# Mutating a nanobody against a Bifidobacterium ParA family protein

The target is a ParA family protein from Bifidobacterium, possibly a single domain of it.

Target sequence: MNDKKNREPMVIALATGKGGSMKTTSAVFLACALVDQSRGEQHVLVADADVQGDAKDWWYRAAELDDPLPFDVMSAAPADIAHLHGINGRLDDPVDWVLIDSAPYGRALDESVNNADLVVIPSSPSRIDLDQAAGVKDLCDRRSVPAAILLCRTEANTTALRDALAWIDDAGIACFETLIPKR

Starting nanobody: QVQLVESGGGSVQPGESLRLSCQASGRNSNLNILAWYRQAPGKQRELVARINIYGKTFYGDSAWGRFTISRDNTRNTVYLQMTSLNVEDTAVYYCNGRSFFASSGLFEDEYWGRGTQVTVSS

Folding the sequences together gives this model.
């Protein structure tokens, strides 16, 4: 049934204080995990709001290799971001989640944060990345949007991971229990 | 593990006002997002309003300008003040809550109340 057509998805923005592949990788990882955790019953749309289009390119390449992603990716101009809560009225298959793969800074970042229900901040355990994540957290606080750090490129049982978790706790920033390990 | 209990429903005449309340209780009941949905007979459930833990609000089309959502984080309670009610507002109103960083998975648990009936009739 299409009962979800009138139900808003939860809109999650992935935002970092720097460029690079960690944001897009985390968006794809999180989208896959949401589908898998629900055993395929929840549907996800990734809104690729970065001018580089890395998430859309990933989606296309996976389909070419006959290993398609378990979710759709759409390109989203900054002006489209404010309309993502109503996206189910325009989709054939309504979604439960929209994940915004936002630009790393500027107006596009601001729009993604302001229109999100939750901001996920990917960060490695390094001090430099954690300082950047704290800057994104401060932006989210000013916009009254909840945010949490998603630790990426982690190695279990390392001093770096333990120090990062302690730092995050001391800073009072929420952190996901799920970690994305180093490849 | 979180229970949501609505109250404040009832029968009113067109043009009148009604205030709904929803109390969250149980472990980890300080929910990040609280919302009101409604469902009229034979219709799909629709968002009325939602409010995050900071007090940032969003209203569905049917509620715009007539309804006000608010929350009291010390009591874990969300309210819906409804004004200028009309017959088309007759529905069961459901409290909804979501938390992130929950123990059960990635970051979200969702909870629903049993609903409270609002009837607007002459």
């Amino acid at each position: 049934m299409n009962d979800k057509k009138n139900r808003e998805p939860m809109v999650i923005a992935l935002a970092t204080g720097k460029g690079g592949s960690m944001k897009t990788t985390s968006a794809v990882f999180l989208a896959c995990a949401l589908v898998d955790q629900s055993r395929g019953e929840q549907h996800v749309l990734v809104a690729d709001a970065d001018v580089q289009g890395d998430a859309k390119d990933w989606w296309y390449r996976a389909a070419e290799l006959d290993d398609p992603l378990p979710f759709d990716v759409m390109s989203a101009a900054p002006a489209d971001i404010a309309h993502l809560h109503g996206i189910n009225g325009r989709l054939d298959d309504p979604v439960d989640w929209v994940l915004i793969d936002s630009a790393p800074y500027g107006r596009a970042l601001d729009e993604s944060v302001n229109n999100a229900d939750l901001v996920v901040i990917p960060s490695s355990p390094s001090r430099i990345d954690l300082d950047q994540a704290a800057g994104v957290k401060d932006l989210c606080d000013r916009r009254s949007v909840p945010a949490a750090i998603l630790l990426c490129r982690t190695e279990a049982n390392t001093t770096a991971l333990r120090d990062a978790l302690a730092w995050i706790d001391d800073a009072g920033i929420a952190c996901f229990e799920t970690l994305i390990p180093k490849r | 593990q979180v229970q949501l209990v609505e109250s404040g429903g009832g029968s009113v005449q067109p043009g009148e006002s009604l205030r709904l309340s929803c109390q969250a209780s149980g472990r980890n009941s300080n929910l990040n997002i609280l919302a009101w949905y409604r469902q009229a007979p034979g219709k799909q459930r629709e968002l009325v309003a939602r409010i995050n833990i900071y007090g940032k609000t969003f209203y569905g089309d049917s509620a715009w300008g007539r309804f006000t959502i608010s929350r009291d984080n010390t009591r874990n309670t969300v309210y819906l003040q409804m004004t200028s009610l009309n017959v088309e507002d007759t529905a069961v109103y459901y409290c909804n809550g979501r938390s992130f960083f929950a123990s059960s998975g990635l970051f979200e648990d969702e909870y629903w109340g049993r609903g409270t009936q609002v009837t607007v009739s002459s």

Both chains are numbered sequentially, without an antibody numbering scheme. The target site includes strand residues M10, W97 and L118, helix residues L30 and L34, and loops carrying R7, E8, H85, D117 and S144 to P146.

All structures and outcomes here are computed, and none has been tested experimentally. Each mutant is compared with the parent, the best design so far.

## R to D at position 98

Binder R98, in CDR3, rests against target M10, close to the like charge of target R7. What does reversing its charge do?

Result: Computed binding goes down. D98 still touches M10, while binder E108 loses target W97. Removing the apparent repulsion does not help, and the contacts do not fully explain why.

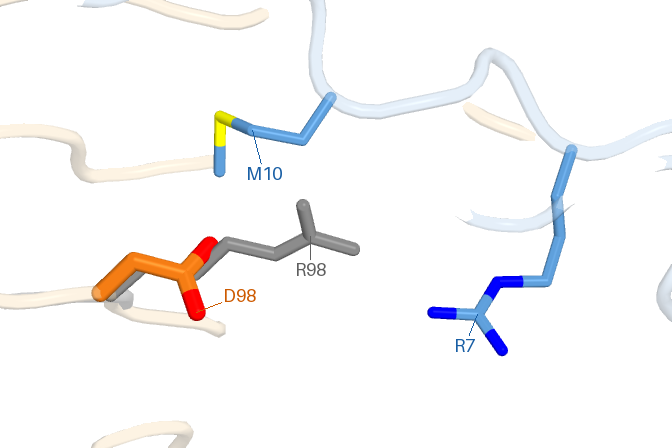
R to D at position 98 near target R7 and M10, with the old side chain gray, the new one orange and target residues blue. These views use one predicted model apiece and draw its polar contacts as dashes; the text goes by what most predictions agree on, which may be fewer bonds.

## Y to R at position 54 and G to D at position 105

Binder Y54, in CDR2, lies against target S144, V145 and P146, while G105, in CDR3, only grazes target Q37. What if both become charged?

Result: The pair is predicted to be severely damaging. No reliable binding arrangement emerges, and either mutation could be responsible.

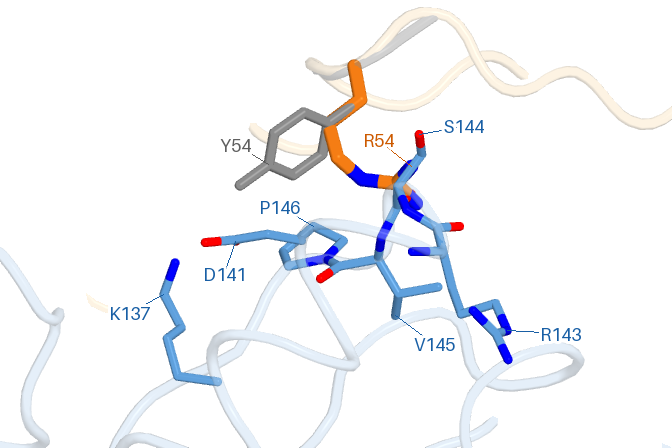
Y to R at position 54, overlaid on the parent's pose, near target S144 to P146.

## Y to R at position 54

What happens if only binder Y54, with its contacts to target S144 through P146, becomes arginine?

Result: This mutant is expected to be a much weaker binder, again with an uncertain placement. Arginine alone is enough for the loss, probably because a charged group suits the nonpolar valine and proline poorly.

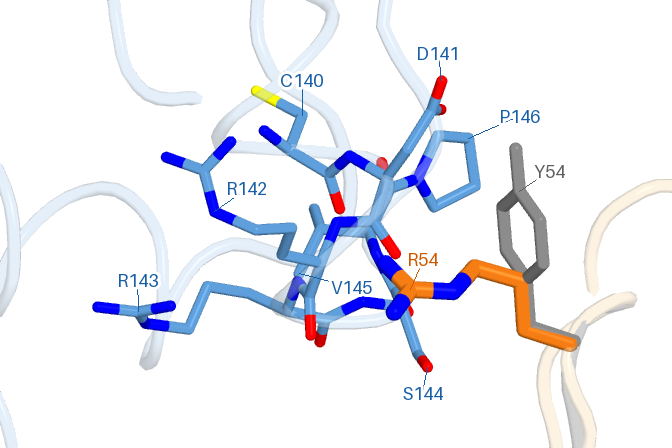
Y to R at position 54, superimposed on the parent's pose, beside target C140 to P146.

## L to M at position 34 and Y to L at position 54

Binder L34, in CDR1, has no steady target contact, while Y54 covers target S144 to P146. How do methionine and leucine fare?

Result: Computed binding goes up, and this mutant becomes the parent. L54 covers the same three residues, and M34 makes no lasting contact. Binder R98 gains a hydrogen bond to the backbone of target E8, while binder R50 loses its salt bridge to target D117. Leucine may fit its patch better, but this pair cannot separate the two mutations.

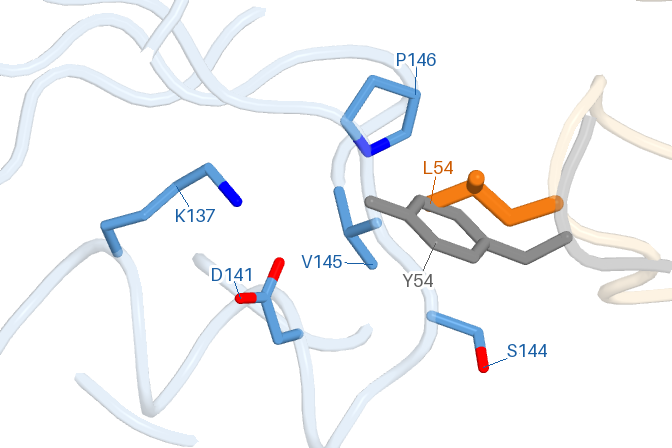
Y to L at position 54 with target K137, D141 and S144 to P146.

## E to N at position 110

Binder E110, in CDR3, forms a salt bridge with target R7. What does a neutral asparagine do here?

Result: The mutation is predicted to be tolerated, with no clear gain, so the parent stays. N110 has no consistent target contact. The salt bridge seems to contribute little, perhaps because water competes for both charges.

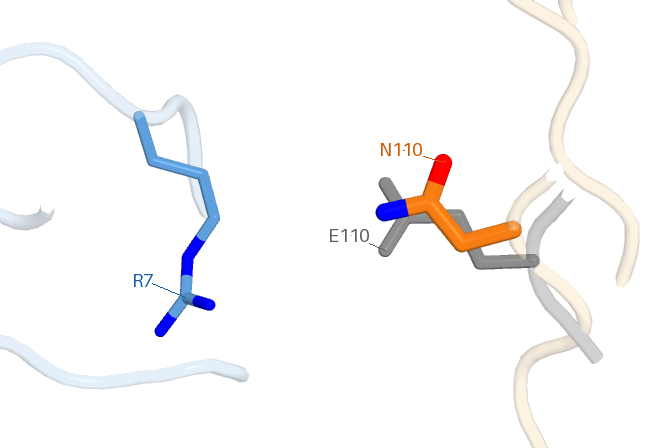
E to N at position 110 near target R7.

## R to I at position 98

Binder R98 now hydrogen-bonds to the backbone of target E8, besides touching M10 and sitting near R7. How does a nonpolar isoleucine compare?

Result: Computed binding drops sharply, and the nanobody cannot be placed with confidence. Isoleucine, like aspartate earlier, lacks arginine's reach and hydrogen-bond donors, which may be what this position needs.

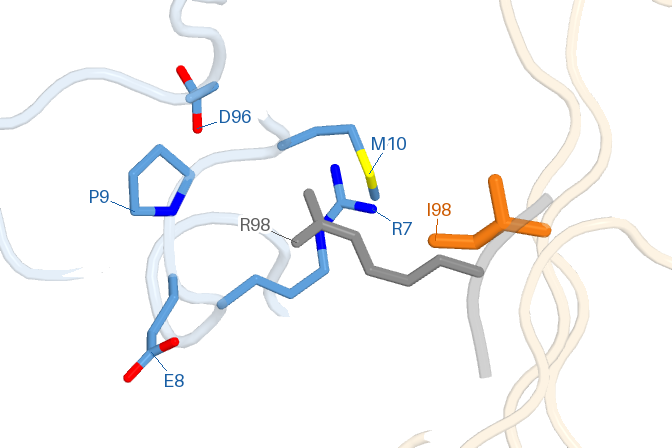
R to I at position 98 with target R7 to M10 and D96.

## I to F at position 33

Binder I33, in CDR1, sits against target M10 and D117. What is the effect of an aromatic ring?

Result: A much weaker binder is expected, with no dependable model of the complex. The larger, rigid ring may crowd a space that isoleucine already fills.

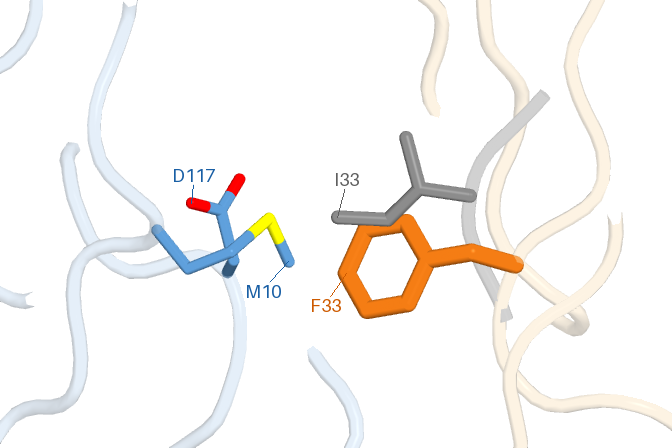
I to F at position 33 beside target M10 and D117.

## L to Y at position 54 and S to G at position 103

Binder L54 contacts target S144 to P146, and S103, in CDR3, just brushes target E177. What follows from tyrosine and glycine together?

Result: The combination is predicted to be damaging. Both positions keep their contacts, but the nanobody shifts and its R98 loses the hydrogen bond to target E8. Neither mutation can be singled out from this mutant.

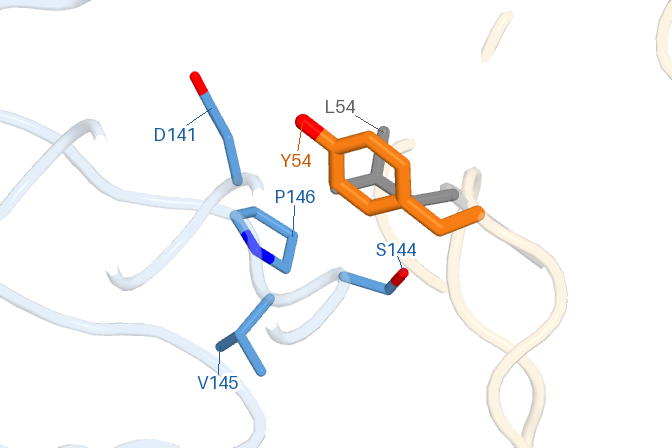
L to Y at position 54 with target D141 and S144 to P146.

## L to Y at position 54

What if binder L54, against target S144 to P146, returns to tyrosine while everything else stays?

Result: Computed binding goes down. Y54 touches target S144 and P146 but misses V145. With M34 held constant, leucine is favored over tyrosine, plausibly because its compact, branched side chain sits more snugly on this loop.

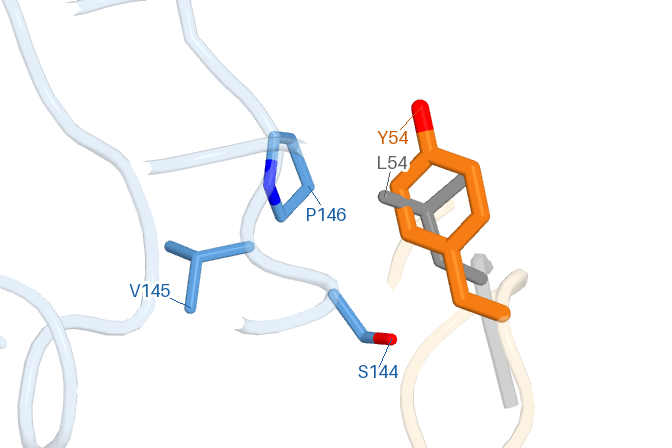
L to Y at position 54 against target S144, V145 and P146.

## E to Y at position 108

Binder E108, in CDR3, leans on target W97. How does tyrosine behave there?

Result: The mutation is predicted to be advantageous and is carried forward. Y108 contacts target M10, Q42, D96 and W97. Binder R98 gains a salt bridge to target E8, and binder S103 a backbone hydrogen bond with target E177, although binder F101 loses some packing. An aromatic ring probably complements methionine and tryptophan better than a carboxylate does.

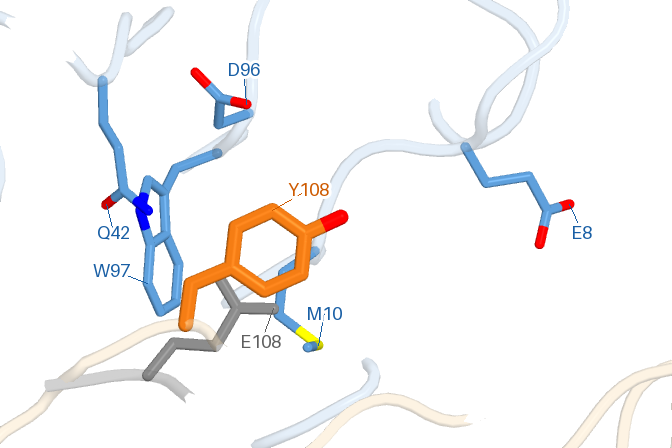
E to Y at position 108 among target E8, M10, Q42, D96 and W97.

## S to G at position 103

Binder S103 now pairs its backbone with that of target E177. What does removing its side chain do?

Result: Computed binding is essentially unchanged, and the parent keeps serine. G103 makes backbone hydrogen bonds with target E177 and T178. Such pairing needs no side chain, which likely explains the tolerance.

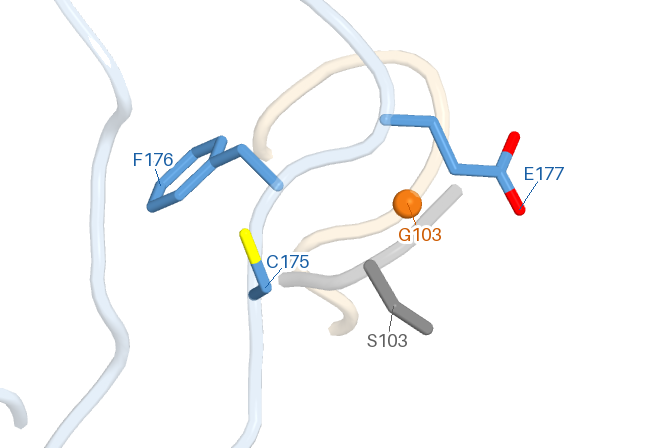
S to G at position 103 alongside target C175, F176 and E177.

## N to S at position 52

Binder N52, in CDR2, hydrogen-bonds to the backbone of target S144. How does a smaller polar residue fare?

Result: Serine is predicted to be highly damaging, leaving the binding arrangement unresolved. Its hydroxyl may fall short of the backbone that asparagine's amide reaches.

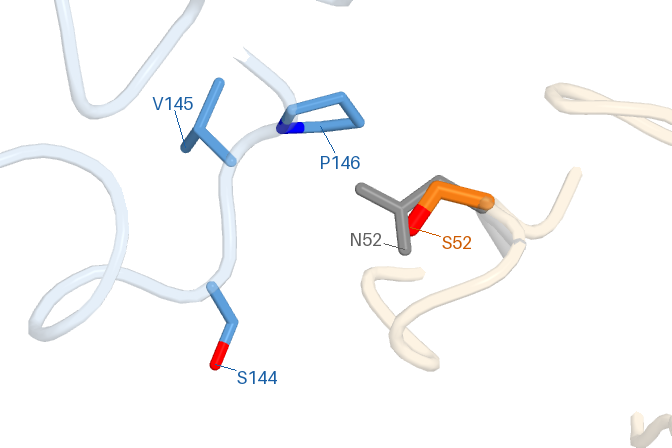
N to S at position 52 near target S144 to P146.

## R to T at position 50 and L to N at position 54

Binder R50, in CDR2, forms a salt bridge with target E8 and touches H85, while L54 covers target S144 to P146. What do two small polar replacements do?

Result: Computed binding falls steeply, and no trustworthy placement is found. The pair removes both a positive charge and a nonpolar contact, and either loss could account for the outcome.

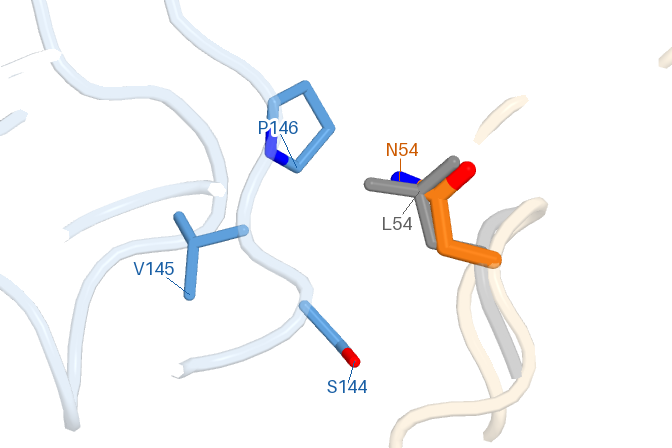
L to N at position 54, overlaid on the parent's pose, with target S144 to P146.

## S to R at position 104

Binder S104, in CDR3, makes only glancing contact with target E177. What does a positive charge do here?

Result: Arginine is predicted to be tolerated but brings no clear benefit, so it is not kept. R104 finds no steady partner and probably faces solvent. A nearby opposite charge does not guarantee a salt bridge.

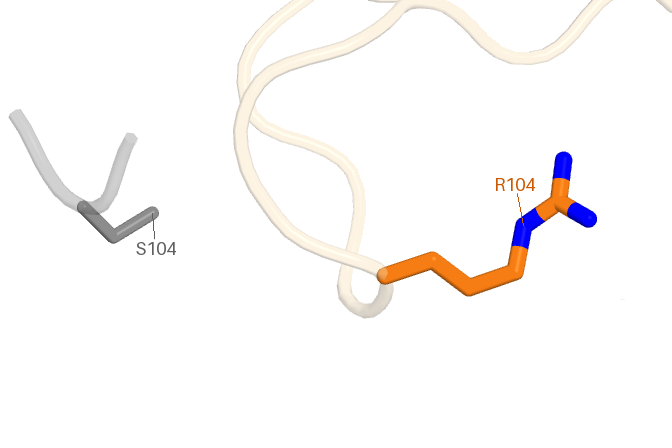
S to R at position 104, with the parent laid onto the mutant's pose and no target residue close enough to draw.

## F to R at position 58

Binder F58, in CDR2, has no stable target contact in the current parent. What happens with arginine?

Result: This mutant is expected to be a stronger binder and becomes the parent. R58 forms a salt bridge with target E8 and lies against H85. Binder R50 gives up H85 but regains its salt bridge to target D117. The likely benefit is added positive charge within reach of an acidic partner.

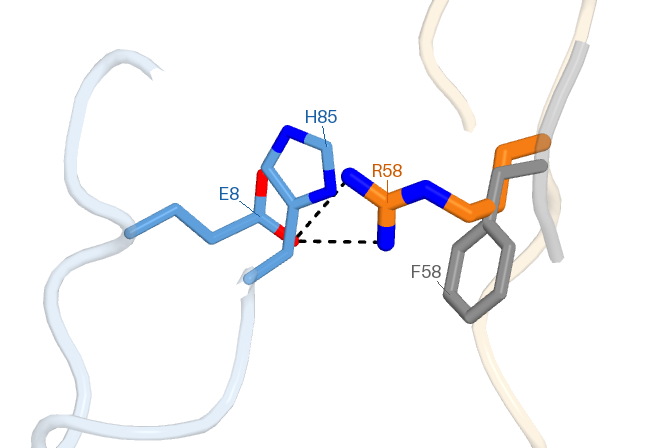
F to R at position 58 with target E8 and H85.

## What the predictions favor

The best design carries L to M at position 34, Y to L at position 54, F to R at position 58 and E to Y at position 108. It is expected to be a much stronger binder than the starting nanobody, and its interface is modelled with confidence.

Final nanobody: QVQLVESGGGSVQPGESLRLSCQASGRNSNLNIMAWYRQAPGKQRELVARINILGKTRYGDSAWGRFTISRDNTRNTVYLQMTSLNVEDTAVYYCNGRSFFASSGLFYDEYWGRGTQVTVSS

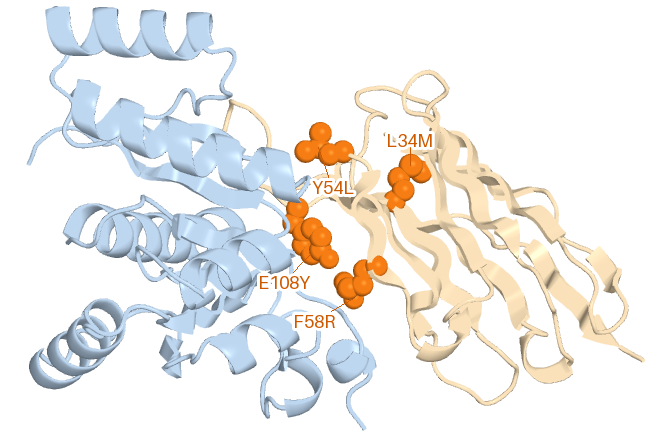
The final complex, with the target pale blue, the binder pale orange and side chains that differ from the start as orange spheres.

The predictions favor arginines around target E8, supplied by binder R50, R58 and R98, with R50 also reaching target D117. On the target's S144 to P146 loop, they favor asparagine at binder position 52 for a backbone hydrogen bond and leucine at 54 for compact nonpolar packing.

Target M10 and W97 suit an aromatic residue at binder position 108. Binder F100, F101 and L106 cover more of the target's nonpolar surface, including L118, L30 and L34, though these positions are not varied. Binder positions 103, 104 and 110 accept the replacements tried.

The predictions argue against phenylalanine at binder position 33, serine at 52, arginine or tyrosine at 54, and aspartate or isoleucine at 98.